Nanobody substitutions against a UspA domain-containing protein

A tryptophan on a helix, next to a strand with backbone available for pairing, was the landmark of this site on the target, a UspA domain-containing protein from Nitrososphaerota. The binder was a nanobody (VHH), numbered here sequentially along its chain. All structures and binding outcomes below were computed, not measured.

Target sequence: MMFSKMLTRILVPYDGSKYSVKALTKAMELSHNLDSEIFLFTVVYVDYISPPGMLGFTRTKSEKEVIKKWTESVKADAEKMLKLAVKRCEEKGISASYNITQGNIANEILSFAKRKRISLIVIGSHGLHGIGKLKTLGSVSRRVSEQAKCPVLLVR

Starting nanobody: QVQLVETGGGLVQPGGSLRLSCTASGFTPKSLADYWVRQAPGKGLEWLSEIRTSGGSTSYADSVKGRFTISRDNAKNTLYLQMNSLQPDDTAVYFCAKMFIGIGFMLTLHLYWGQGTQVTVSS

In the starting model, that tryptophan, target W70, was surrounded by binder L32, A33, Y35, M99 and L109. Binder residues 107 to 109 in CDR3 ran along target V43 to D47, while framework residues met the target loop around P51. Each round was built on and compared with the parent, the best design up to that point.

Round 1 combined L32H and A33L in CDR1, where both old residues touched target W70, with T108V in CDR3, where threonine lay against target Y45. The variant came out behind in the prediction. It had no reliable pose, and the loss could not be assigned to any one substitution.

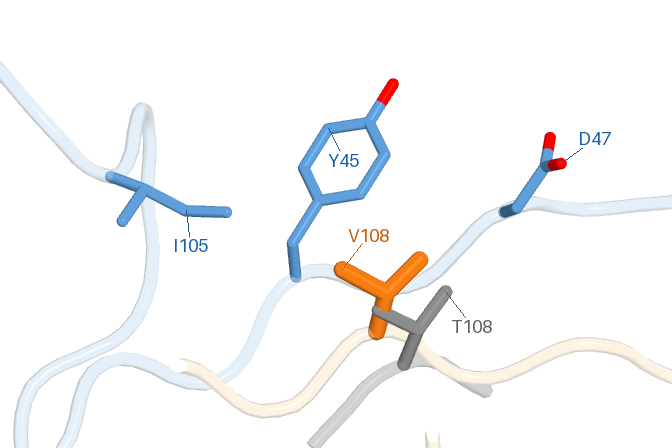
T108V near target Y45, D47 and I105, with the old side chain gray, the new one orange and target residues blue. Throughout, dashed lines are the polar contacts of just the one model drawn; the text goes by what most predictions agree on, which may be fewer bonds.

Round 2 changed only the threonine beside target Y45, with T108M. This was predicted to be deleterious. The complex could not be modelled with confidence, so a poor fit of the longer side chain remained a guess.

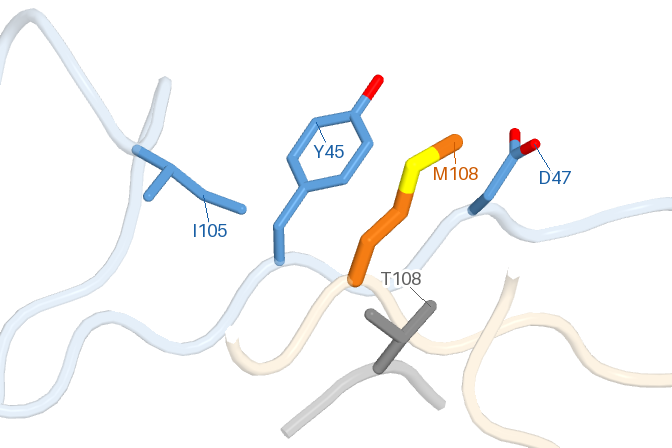
T108M beside target Y45, D47 and I105.

Round 3 made R52D, F105Y and L107G. In CDR2, R52 sat near the like charge of target K69. In CDR3, F105 contacted target I105, I123 and V140, and L107 touched target T42 and V74. The variant fell far behind in the prediction, with no dependable pose. Glycine may have loosened the strand pairing, or the tyrosine hydroxyl may have suited its nonpolar surroundings poorly.

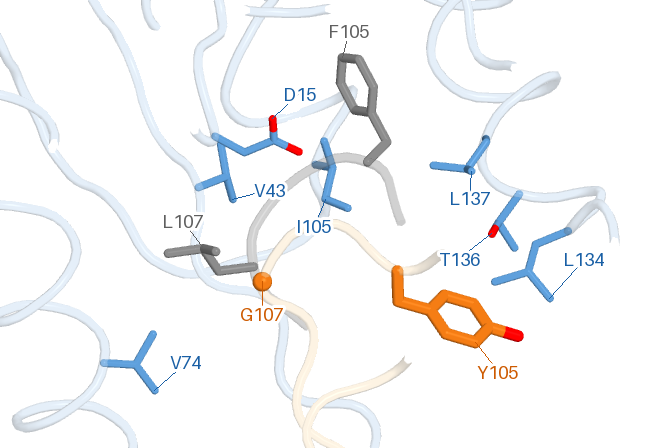
L107G and F105Y laid onto the parent's pose, near target D15, V43, V74 and I105.

Round 4 tried L107I alone, at the leucine whose backbone paired with target V43 and Y45. It was predicted to be beneficial and was carried forward. Isoleucine kept the old contacts and added target V44, while binder L109 reached target T71. Branching at the beta carbon favors strand conformations, which may have helped.

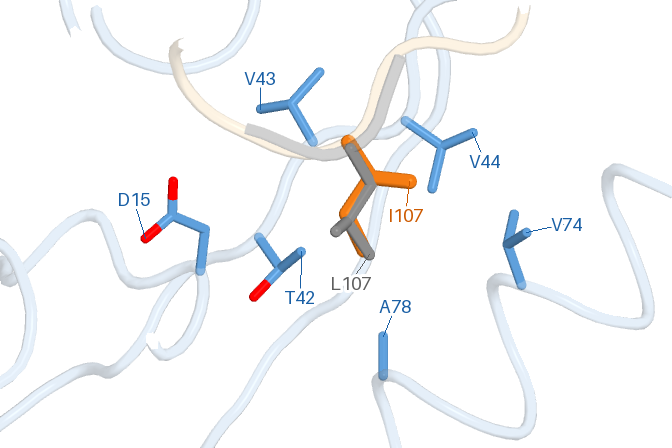
L107I among target T42, V43, V44 and V74.

Round 5 combined R52Y, near target K69 and W70, with F105R, in the hydrophobic patch around target V140, and the reversion I107L on the paired strand. The set was predicted to be strongly deleterious. Y52 hydrogen-bonded to target K69, but R105 left the patch for target H129, and backbone bonds to target V43 and D15 disappeared. A charge probably suited that patch badly, though the reversion also gave up an earlier gain.

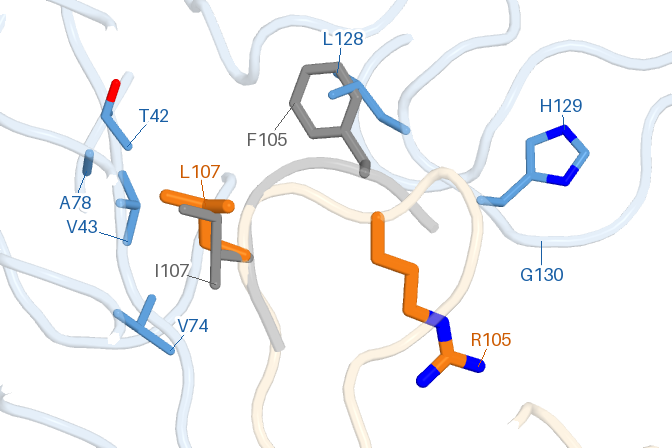
I107L and F105R with target T42, V43, V74 and H129.

Round 6 made L109I, at a leucine that paired with target Y45 and D47 and rested against target W70, T71 and V74. It came out behind in the prediction. Isoleucine preserved the pairing but traded W70 and T71 for target V44 and V46, suggesting that leucine's shape reached the helix better.

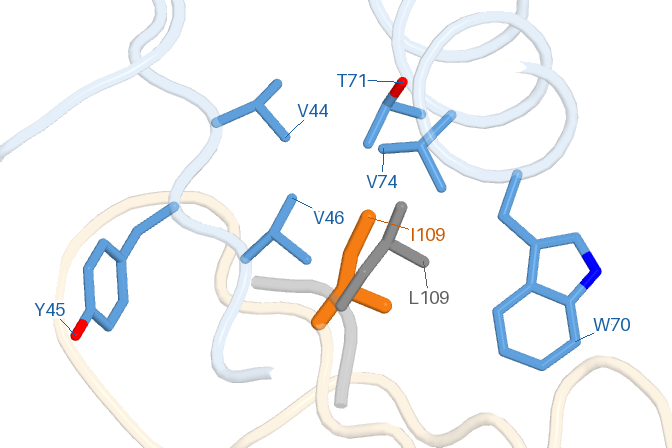
L109I amid target V44, V46, W70, T71 and V74.

Round 7 introduced L111V, where the CDR3 leucine touched target Y48 and shared a backbone bond with target D47. The substitution was predicted to be deleterious. Valine lost both interactions and met target W70, from which binder L32 and A33 withdrew. It was perhaps too short to reach Y48.

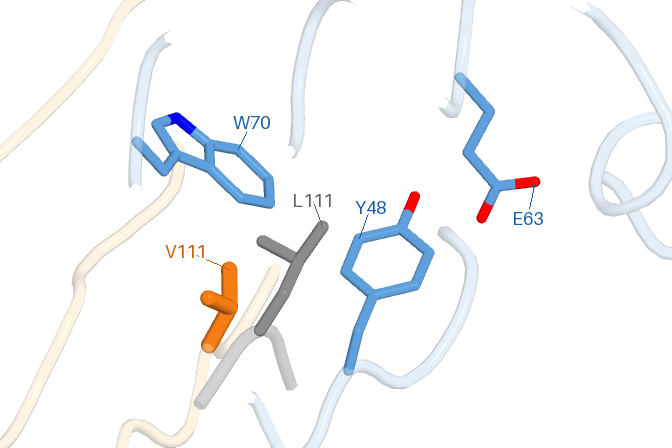
L111V with target Y48, E63 and W70.

Round 8 tested M106G, removing a side chain that touched target P13, Y14, D15, T42, V43 and I105. The change was predicted to be neutral and was not kept. G106 retained the backbone bond to D15, and binder G104 and F105 formed their own, possibly offsetting the lost packing.

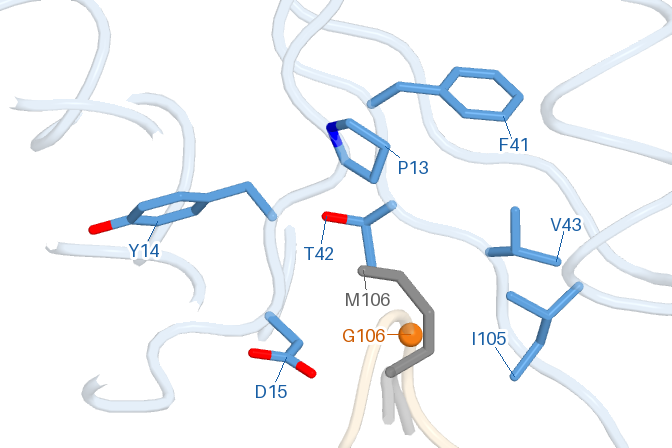
M106G near target P13, Y14, D15, T42, V43 and I105.

Round 9 combined L32R, F105G and M106G, replacing the leucine on target W70 and the large CDR3 side chains around target I105. The variant came out ahead in the prediction and became the parent. The pose shifted: R32 formed a salt bridge with target D77 and hydrogen bonds with target S73, and both glycines bonded to target D15 through their backbones. The charge pairing and a more pliable loop were both plausible contributors, but their effects were not separated.

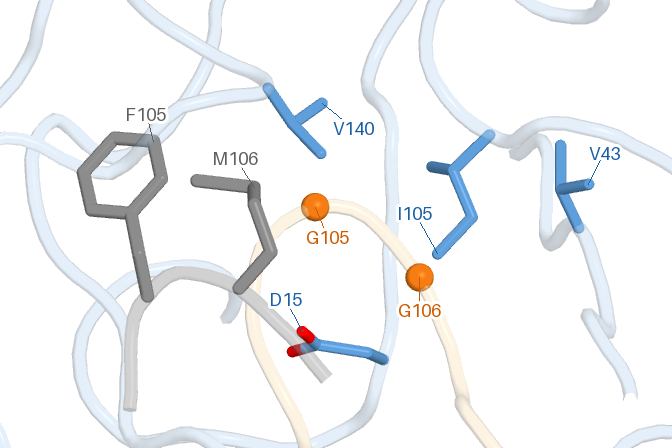
F105G and M106G near target D15, V43, I105 and V140, with the old binder laid onto the new pose.

Round 10 made G106A, T108S and Y112W. In the parent, G106 bonded to target D15, T108 touched target Y45, and Y112 touched target I49 and I131. Together they were predicted to be deleterious. Alanine exchanged the D15 bond for contact with target V43 and I105, serine only grazed Y45, and tryptophan found no lasting partner. Any of these losses could have mattered.

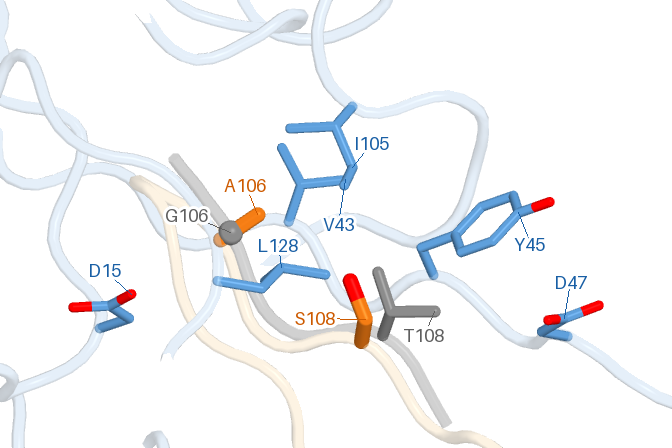
G106A and T108S with target D15, V43, Y45 and I105.

Round 11 placed G26R at a position with no persistent target contact. It came out level in the prediction and was dropped. Arginine did not engage the target either, which probably explained the tie.

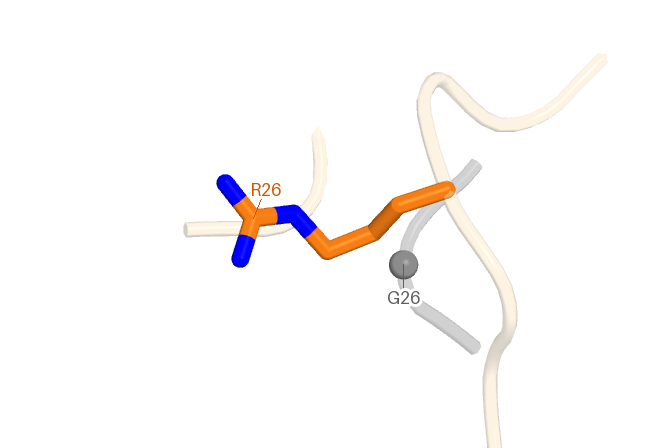
G26R, with no target residue near enough to draw.

Round 12 tried G105A, at a glycine whose backbone bonded to target D15. It was predicted to be neutral, so glycine stayed. Alanine kept the bond and touched target I123 and V140, a gain perhaps cancelled as binder A97 lost target W70 and binder Y112 lost target I131.

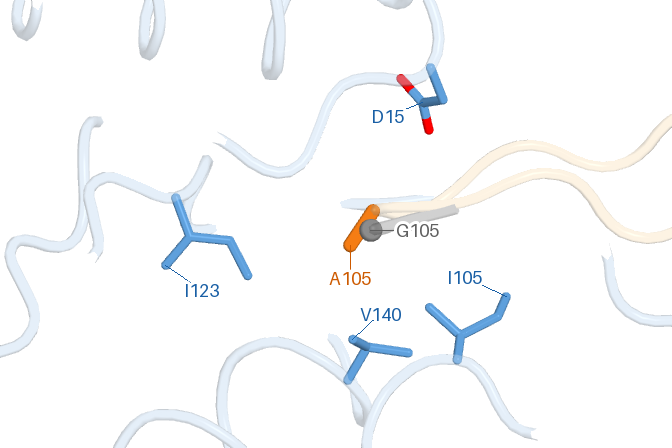
G105A near target D15, I105, I123 and V140.

Round 13 made L111I, where leucine now touched target Y48 and W70 and paired with the backbone of target D47. It was predicted to be beneficial and joined the parent. Isoleucine lost the backbone bond, as valine had, but held both aromatic residues, and binder W113 gained target P52. Its extra carbon may have set it apart from valine, although the contacts did not clearly explain its advantage over leucine.

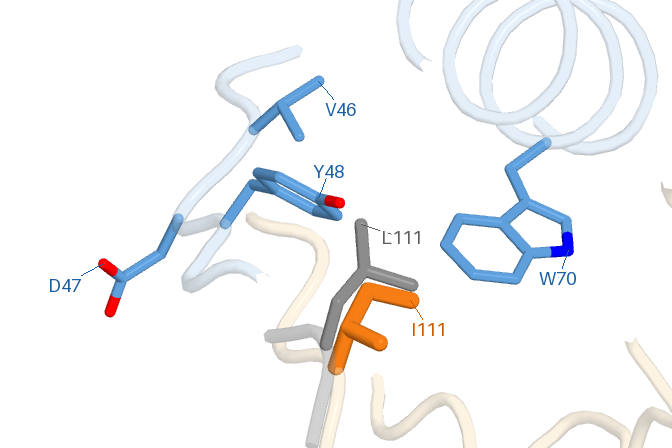
L111I beside target V46, D47, Y48 and W70.

Round 14 tested R52H, at an arginine that by now formed a salt bridge with target D77. The variant came out behind in the prediction. Histidine merely brushed target S73. Being shorter and mostly uncharged, it presumably could not replace the ion pair.

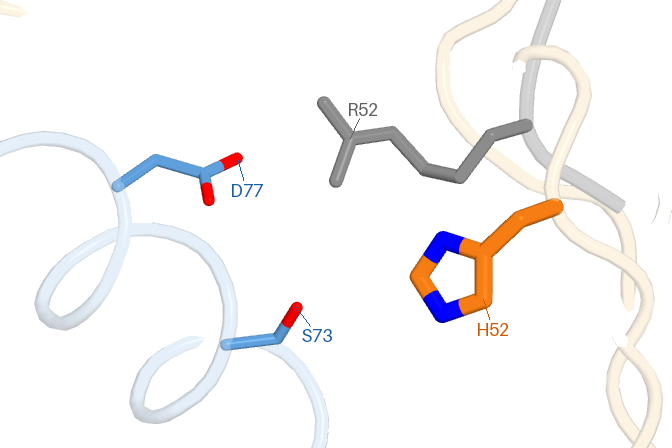
R52H near target S73 and D77.

Round 15 introduced M99L, where the CDR3 methionine lay against target W70 and V74. This was predicted to be deleterious. Leucine retained only W70, suggesting that a longer, unbranched chain was better at spanning successive turns of the helix.

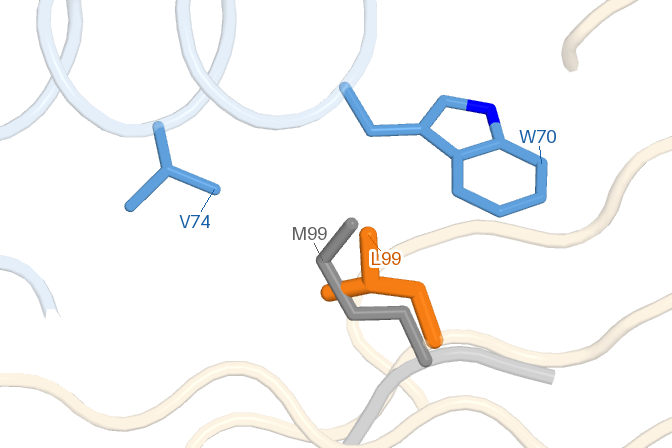
M99L with target W70 and V74.

Round 16 made L109D, at the leucine nestled among target V46, W70, T71 and V74. It was predicted to be strongly deleterious. The backbone pairing survived, but those side-chain contacts vanished, and binder R32 lost its hold on target S73. The likely cost was placing a carboxylate in a largely nonpolar pocket.

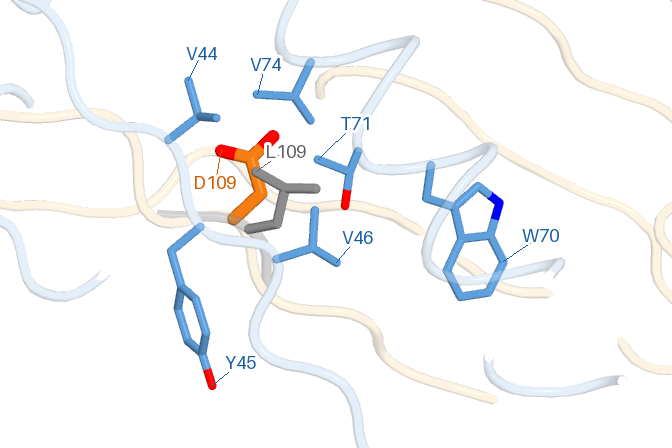
L109D among target V46, W70, T71 and V74.

Round 17 combined R32Y, G106A and H110G. R32 engaged target S73, V74 and D77, G106 now only skimmed target D15, V43 and I105, and H110 hydrogen-bonded to target D47. The variant came out far behind in the prediction. Tyrosine lost S73 and replaced the D77 salt bridge with a hydrogen bond, alanine settled against V43 and I105, and G110 hardly reached D47. Weaker pairing with both acids was a plausible cause, though no substitution was isolated.

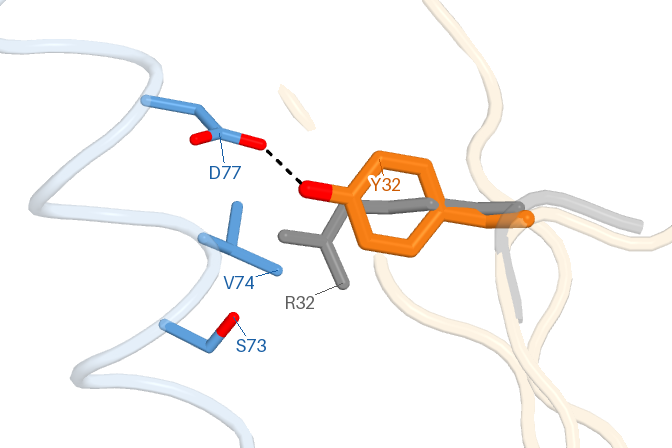
R32Y beside target S73, V74 and D77.

Round 18 combined S54K, I103L and H110R. S54 in CDR2 had no regular partner, I103 touched target D15 and S17, and H110 hydrogen-bonded to target D47. The set was predicted to be beneficial and was kept. K54 stayed free of the target, L103 added a backbone bond with target H129, and R110 formed a salt bridge with D47. Either new interaction could have supplied the gain.

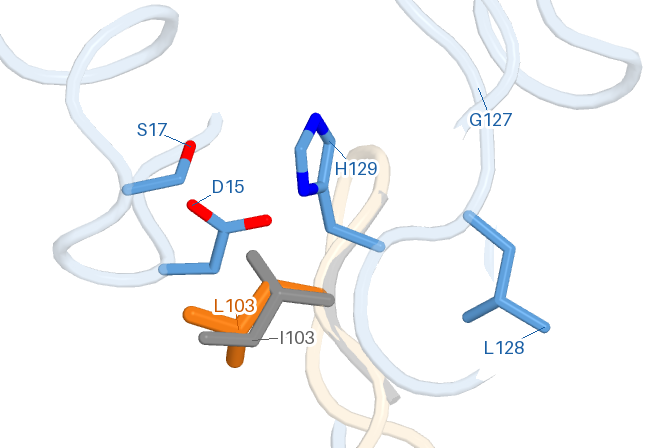
I103L near target D15, S17, L128 and H129.

That variant was the best overall and came out far ahead of the start in the prediction, with a confidently modelled interface. It carried L32R, S54K, I103L, F105G, M106G, L107I, H110R and L111I.

Final nanobody: QVQLVETGGGLVQPGGSLRLSCTASGFTPKSRADYWVRQAPGKGLEWLSEIRTKGGSTSYADSVKGRFTISRDNAKNTLYLQMNSLQPDDTAVYFCAKMFIGLGGGITLRIYWGQGTQVTVSS

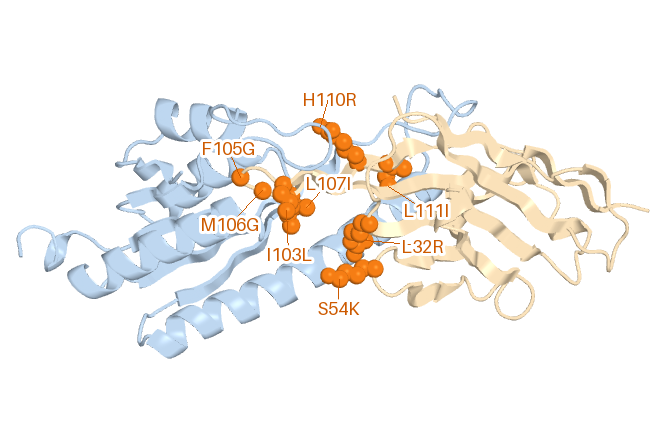
The final complex, with the target pale blue, the binder pale orange and side chains that differ from the start as orange spheres.

Overall, the predictions favored a CDR3 that paired its backbone with target V43, Y45 and D47 and set well-fitted hydrophobic side chains against target Y48, W70 and V74. Shape mattered even between isomers: single substitutions supported isoleucine at binder positions 107 and 111, but leucine at 109 and methionine at 99. Binder Y35, W47 and W113 completed the cover of target W70, though they were never varied.

Around that core, the predictions favored arginine facing the target's acids, at binder 32 and 52 for D77 and at 110 for D47, and a glycine-rich stretch at 104 to 106 offering its backbone to target D15. The gains involving R32, R110 and the new glycines came only from grouped substitutions, and alanine was tolerated at 105. The changes to avoid, as predicted, were shortening binder 111 to valine, replacing T108 with methionine, giving up the salt bridge at 52 and, above all, putting an acidic side chain at 109.